A binder for RsiW, the anti-sigma-W factor of Caldanaerobacter subterraneus, faced a problem of mixed chemistry. The largely helical site set aromatic and aliphatic side chains among acids, amides and bases, so covering its nonpolar surface meant accommodating polar neighbors too. All structures here were modeled, and every effect on binding is a prediction drawn from them, not a measurement.

Target sequence: MCYDEGTLQAYLDGELDELTSKNIEEHVKTCSTCRQKLEELKFINEFTANALKTSNIDLNDAWIAFNEKLSKENNKRKTNGKMSRG

Starting binder sequence: SPMEMLKELVITMYLALKSPEKREAYELALSYYDEYMRILEEMGSEEAKKIARLMEAAWVKFKYEFAKAN

Predicted starting complex, target first:
């Protein structure tokens, strides 16, 4: 009767109705596995927010680097040299 | 370090969620996840094990958010 991790993530995001959220809250009182998963997902939500806030990385620079990596992955066949124009 | 690897992974996942090239962005995030999990398994320390569990949670969060975009 454990909840899948996607449902636990939806709980954390406030996307579940009130009754389902209460059922999850009651379940974690007696299920240490779901409680641990929920705590880990909660940590990741906070960690991600802090990493984006405190990285001192210009997100534009990170975006450019990310797209360069994508381009290398699919650039075996060049198409006008600009995939994003379309 | 394992903590820095986790930081790089969550930033990469964040960027992948914003990419218009959804399939290729997903595959790139998966390749980073798989490589980092492999490295942490080889390290085998207690810190590496803790970070690996957190990387699994990050992957769950990413899949959840990616499924919402589809």
């Amino acid at each position: 009767m454990c909840y899948d991790e996607g449902t636990l993530q939806a709980y954390l995001d406030g996307e579940l109705d009130e009754l389902t959220s209460k059922n999850i809250e009651e379940h974690v009182k007696t299920c240490s596995t779901c409680r641990q998963k929920l705590e880990e997902l909660k940590f990741i939500n906070e960690f991600t927010a802090n990493a984006l806030k405190t990285s001192n990385i210009d997100l534009n620079d990170a975006w450019i680097a990310f797209n360069e990596k994508l381009s290398k992955e699919n650039n075996k066949r060049k198409t006008n040299g600009k995939m994003s124009r379309g | 370090s394992p903590m820095e690897m986790l930081k790089e992974l969550v930033i990469t996942m964040y960027l992948a969620l914003k990419s218009p090239e959804k399939r290729e962005a997903y595959e790139l995030a998966l390749s980073y996840y798989d490589e980092y999990m492999r490295i942490l398994e080889e390290m085998g320390s207690e810190e590496a094990k803790k970070i690996a569990r957190l990387m699994e949670a990050a992957w769950v969060k990413f899949k959840y958010e990616f499924a919402k975009a589809n």

The binder was a 70-residue miniprotein of three helices. Its first two helices lay against the target's stretch from Ile44 to Leu70, while the third met Glu5 through Glu15 and Gln36 through Asn45. Each mutant was made from the baseline, the best design so far, and compared with it.

Together, M3L, L6V, V60K and Y64F were predicted to destabilize the complex severely. No reliable binding arrangement emerged. The binder's Met3 and Leu6 had rested on the target's Phe47, Val60 on its Glu5 and Leu41, and Tyr64 had hydrogen-bonded to its Glu15. Removing that hydroxyl or placing a charge against leucine could have been costly, but the mutations could not be judged separately.

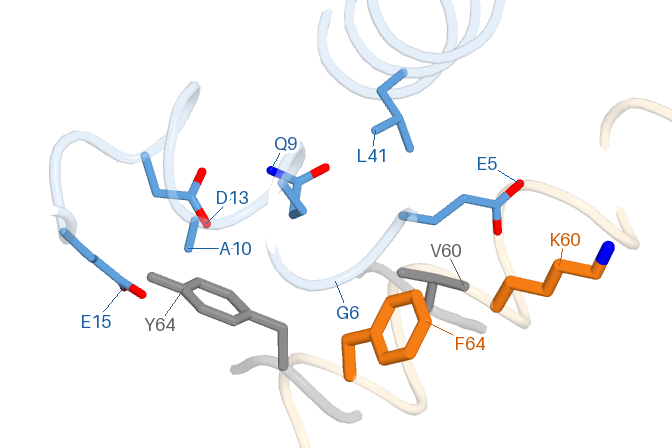
Y64F and V60K near the target's Glu5, Gln9, Glu15 and Leu41, with old side chains gray, new ones orange and target residues blue. Each close-up shows one of several predicted models, with close polar atoms joined by dashes; the description keeps to bonds found in a majority of the models.

The K61E mutant was predicted to bind more weakly. Lysine on the third helix had touched the target's Gln9 and Asn45, whereas glutamate kept only Gln9. A new contact between the binder's Tyr64 and the target's Asp13 did not compensate. The shorter, negative side chain probably suited this acid-rich region less well.

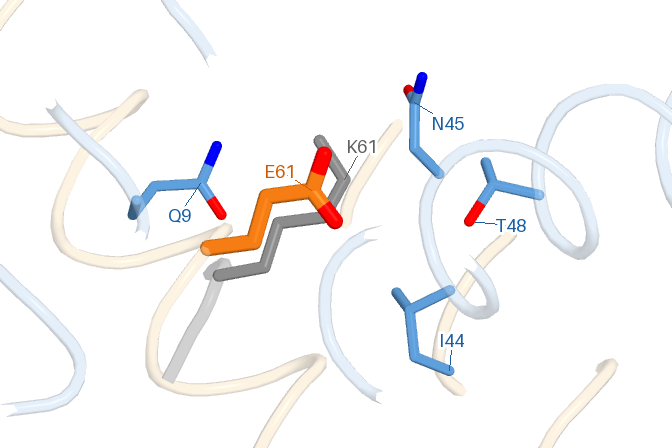
K61E with the target's Gln9, Ile44, Asn45 and Thr48.

Y14Q left predicted affinity about the same. Tyrosine on the first helix had lain against the target's Leu52, and glutamine reached both Leu52 and Thr48. The aromatic ring thus seemed dispensable, and the mutation was not kept at this stage.

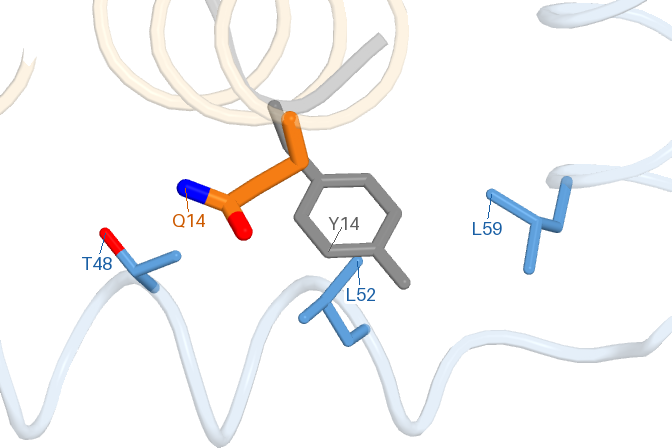
Y14Q beside the target's Thr48, Leu52 and Leu59.

Combining L15F, Y32F, L54H and E65Q gave a predicted loss. Phe15 retained leucine's partners on the target, Ala62, Trp63 and Phe66, but Phe32 lacked tyrosine's hydrogen bond to the target's Lys69. His54 hydrogen-bonded to the target's Glu40, while the neighboring binder residue Arg53 lost its salt bridge to that acid. These losses may have outweighed the benefit of Gln65 removing a negative charge near the target's Asp13.

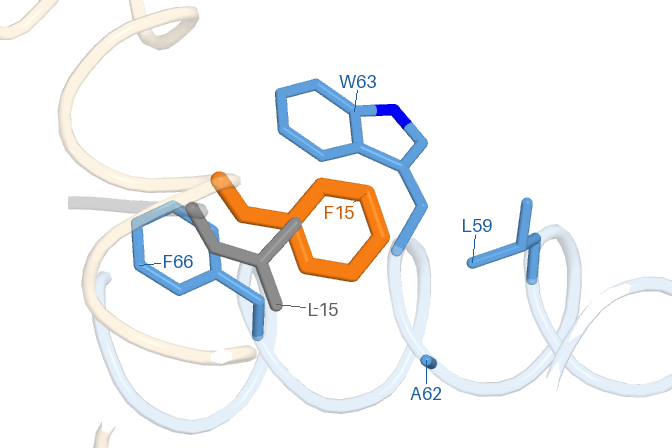
L15F with the target's Leu59, Ala62, Trp63 and Phe66.

Predicted affinity decreased steeply with L15D, E24P, L28M and K61M, and the model could not place the binder with confidence. Aspartate put a charge where leucine had met the target's Trp63 and Phe66, and proline may have disturbed the second helix. Both were plausible causes, although the binder's Leu28 and Lys61 had also been interface residues.

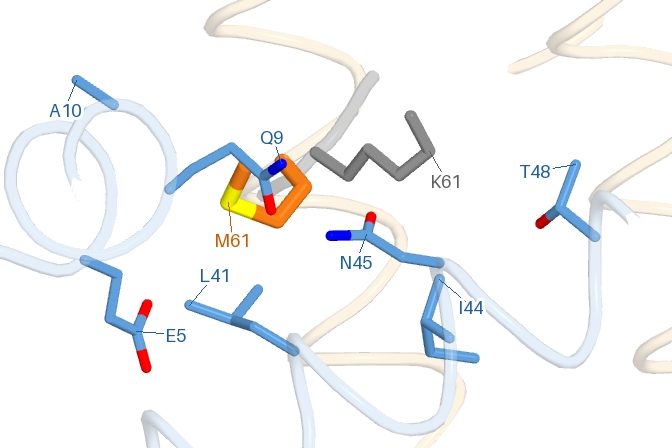
K61M, laid onto the earlier design's pose, near the target's Gln9, Ile44 and Asn45.

K63E made no appreciable difference to predicted binding. Neither side chain at this third-helix position touched the target consistently, which probably explained the tolerance of a charge reversal.

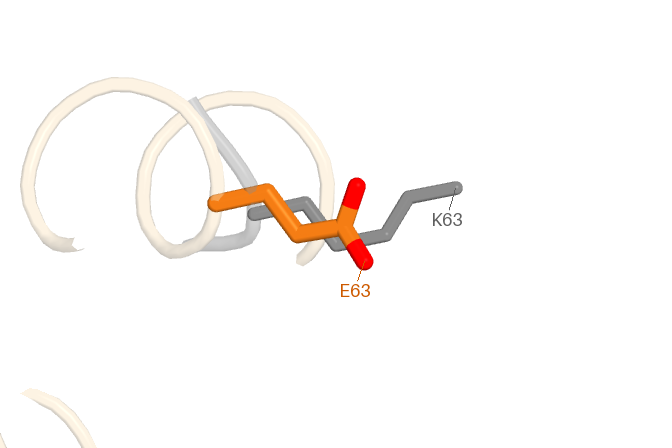
K63E, with no target residue near enough to draw.

The set E21M, L54F, E65V and K68Y was predicted to diminish binding. Met21 settled on the target's Leu70, and Phe54 added its Ile44 to the Glu40 and Phe43 that leucine had covered. However, Tyr68 gave up lysine's salt bridge to the target's Glu15, and the binder's Ala57 and Val60 left the target's Leu41. The added nonpolar bulk apparently did not repay those losses, even with Val65 removing an acid.

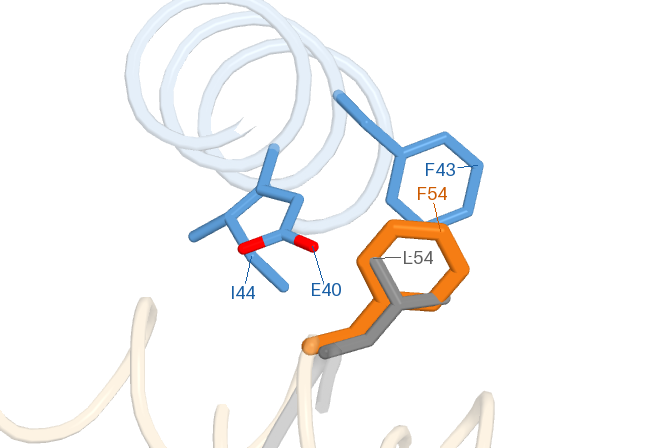
L54F against the target's Glu40, Phe43 and Ile44.

Y14Q, L15F, E41K and E65D together were predicted to stabilize the complex, and this mutant became the baseline. Gln14 again spanned the target's Thr48 and Leu52, and Phe15 met its Ala62, Trp63 and Phe66, where a ring might fit better than leucine. Lys41 made no lasting contact, and Asp65 remained near the like charge of the target's Asp13. Elsewhere, the binder's Ile11 reached the target's Ala51, Glu27 paired with its Arg77, and Lys61 hydrogen-bonded to its Asn45. No single mutation could be credited, and Y14Q alone had been neutral.

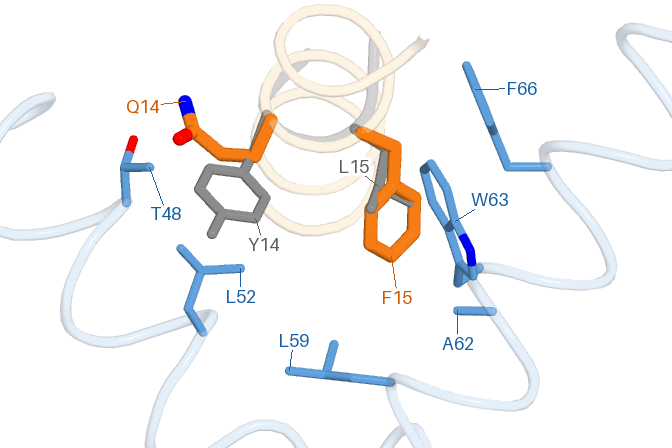
L15F and Y14Q with the target's Thr48, Leu52, Ala62, Trp63 and Phe66.

W59L brought a predicted gain and was carried into the baseline. Neither tryptophan nor leucine at this third-helix position had a persistent partner on the target, so the contacts offered no explanation. Leucine may have suited the binder's own fold better.

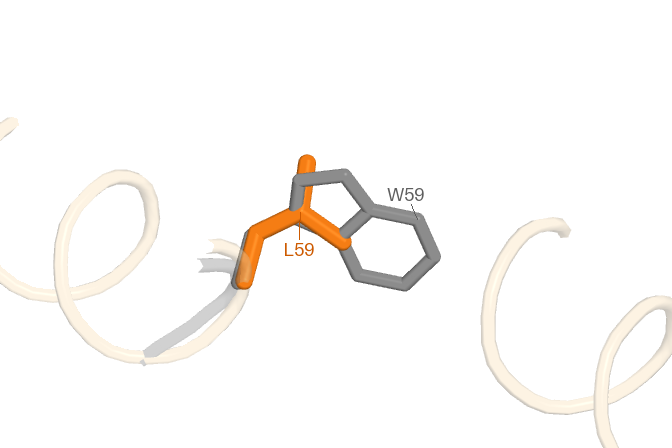
W59L, with no target residue within drawing distance.

With L28A, the binder was predicted to bind far more weakly. Leucine on the second helix had covered the target's Phe66, Lys69 and Leu70, whereas alanine only grazed Leu70. The binder's Glu21 and Glu24 also lost their respective contacts with the target's Leu70 and Asn74. This isolated mutation suggested that leucine's nonpolar bulk anchored this end of the interface.

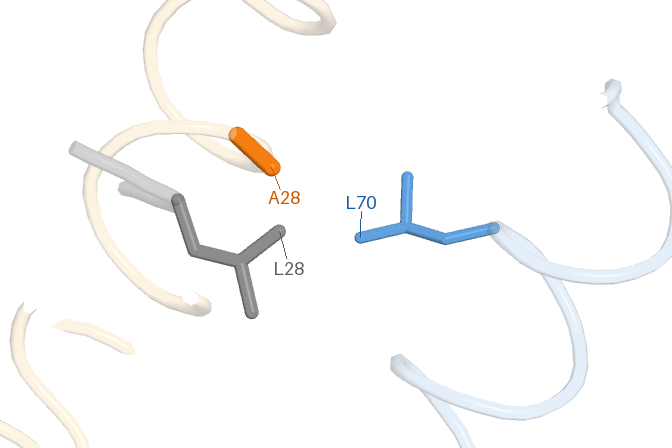
L28A near the target's Leu70, with the old binder laid onto the new pose.

A57V was predicted to destabilize the complex. Valine kept alanine's contacts with the target's Glu40 and Leu41 and added Ile44, but the binder's Val60 parted from Leu41. The branched side chain may have wedged the third helix away from a surface that alanine let it approach closely.

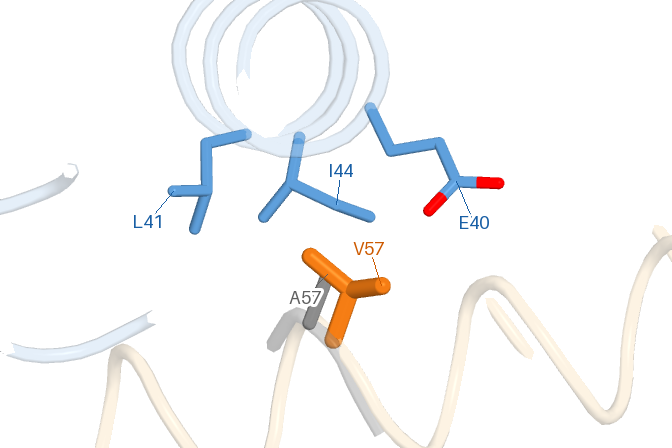
A57V among the target's Glu40, Leu41 and Ile44.

Predicted binding held roughly steady with E27R. In this baseline, the second-helix glutamate only brushed the target's Arg77, and arginine found no regular partner. The salt bridge seen in earlier mutants therefore seemed peripheral.

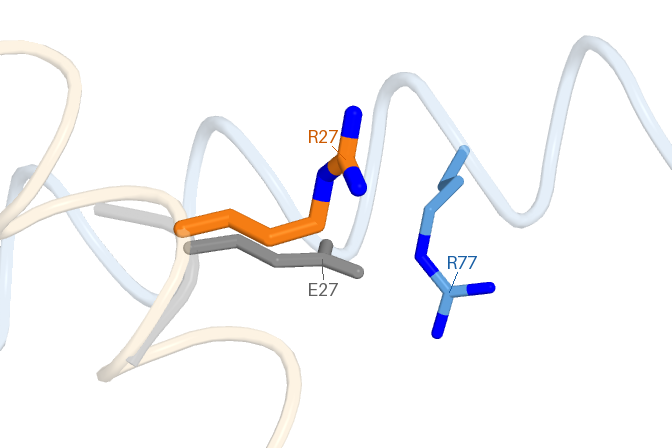
E27R near the target's Arg77.

E56D was likewise neutral in the prediction. Neither acid on the third helix engaged the target steadily, and the loss of a distant contact, between the binder's Glu24 and the target's Asn74, carried no evident cost.

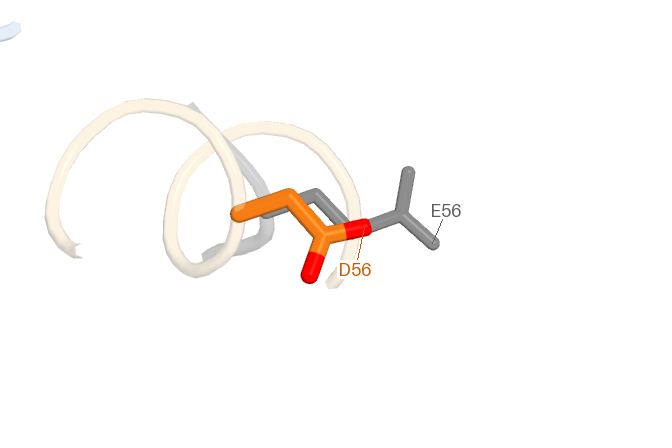
E56D, with no target residue close enough to show.

For Y26K, predicted affinity was essentially unchanged. This second-helix position stayed off the interface with either side chain, so exchanging a ring for a charge presumably mattered little to the target.

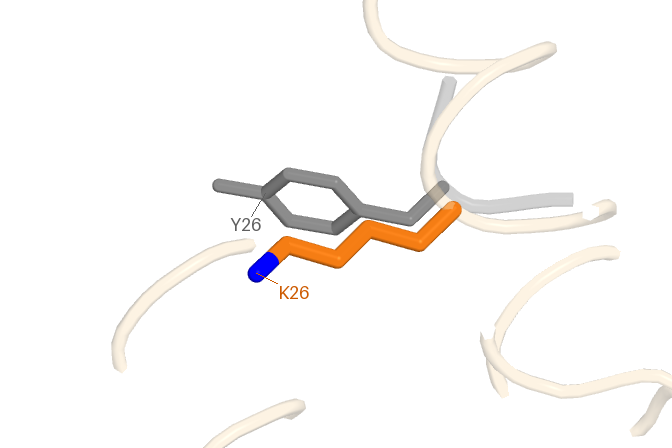
Y26K, with no target residue in range.

V10W, E21V, A25L and Y32Q produced a large predicted loss. Valine at binder position 10 had fitted against the target's Phe47 and Thr48. Tryptophan reached Phe47, Ala51 and Leu59 and hydrogen-bonded to Thr48, but the binder shifted, and its Met3 and Leu6 left Phe47. Val21 and Leu25 no longer touched the target's Leu70, nor Gln32 its Lys69. The bulky ring may have displaced the first helix, though the other mutations could share the blame.

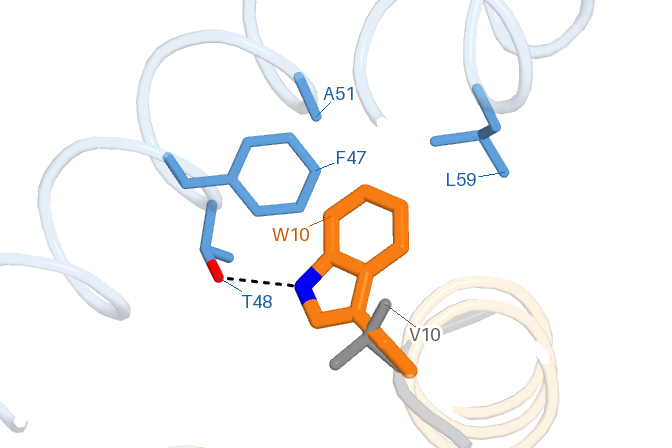
V10W with the target's Phe47, Thr48, Ala51 and Leu59, the old binder laid onto the new pose.

The mutant carrying K7L, T12I, F15L and E27K was predicted to bind more weakly. Here too the binder moved. Leu7 met the target's Phe43 and Phe47 where lysine had met Phe47 and Ala51. Ile12 occupied the target's Ala62, Trp63 and Phe66, formerly covered by Phe15, while Leu15 slid to the target's Ile57 and Leu59. Lys27 had no steady partner. The extra nonpolar side chains may have encouraged a different alignment, one that cost the binder's Met3 and Leu6 their hold on the target's Phe47.

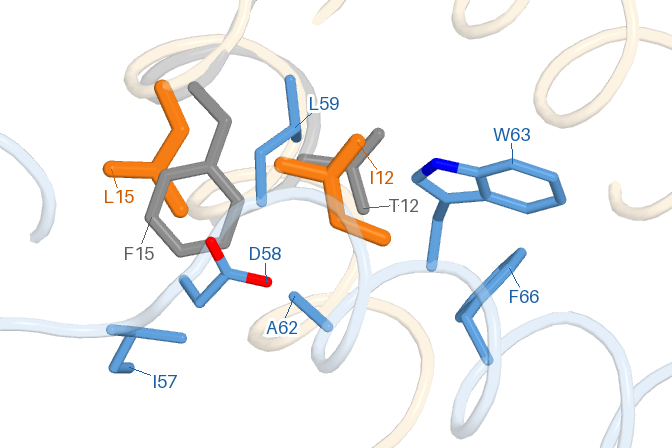
F15L and T12I near the target's Ile57, Leu59, Trp63 and Phe66, the old binder laid onto the new pose.

K7E, L28Q, L54F and A58L were predicted to diminish binding drastically, and no dependable structure of the complex resulted. Glu7 placed an acid where lysine had rested on the target's Phe47, and Gln28 made a nonpolar anchor polar. Phe54 and Leu58 may have crowded the target's Phe43 and Ile44. Their separate contributions remained unresolved.

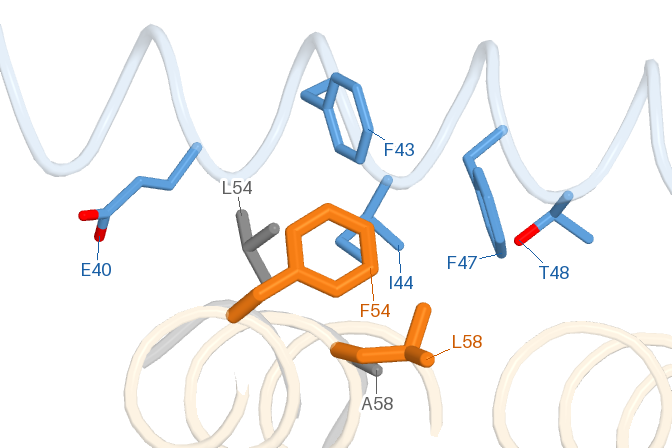
L54F and A58L, laid onto the earlier design's pose, beside the target's Glu40, Phe43, Ile44 and Phe47.

The best design carried Y14Q, L15F, E41K, W59L and E65D. It was predicted to bind more tightly than the starting binder, through a confidently modeled interface.

Final binder sequence: SPMEMLKELVITMQFALKSPEKREAYELALSYYDEYMRILKEMGSEEAKKIARLMEAALVKFKYDFAKAN

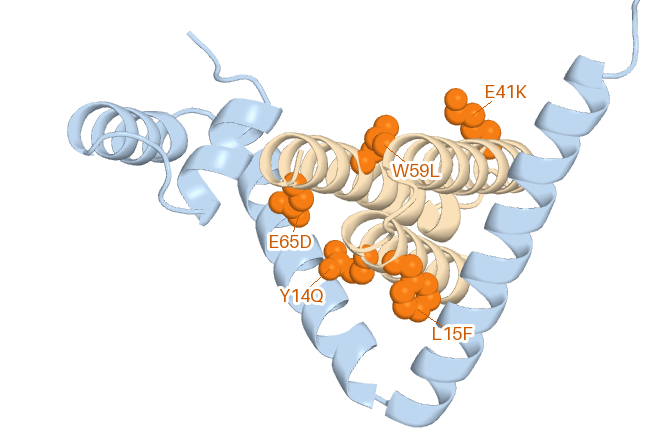
The final complex, with the target pale blue, the binder pale orange and side chains that differ from the start as orange spheres.

The predictions favored a binder that covered the target's nonpolar patches with side chains of fitting size. The clearest need was for a substantial hydrophobic residue such as leucine at binder position 28, against the target's Phe66 and Leu70. Phenylalanine or leucine at position 15 covered the target's Trp63 and Phe66, while Met3, Leu6, Lys7 and Val10 surrounded its Phe47, although these were changed only in combinations. On the third helix, the predictions preferred small alanine at 57, lysine over glutamate at 61 and, away from the interface, leucine over tryptophan at 59. The best design also kept the binder's Arg53 paired with the target's Glu40, and Tyr64 and Lys68 with its Glu15.

Binder positions 14, 26, 27, 56 and 63 tolerated the replacements tried. The predictions argued against shrinking position 28 or enlarging 57 and, less directly, against putting acids on the target's aromatic patches or adding bulk that moved a helix off its existing contacts.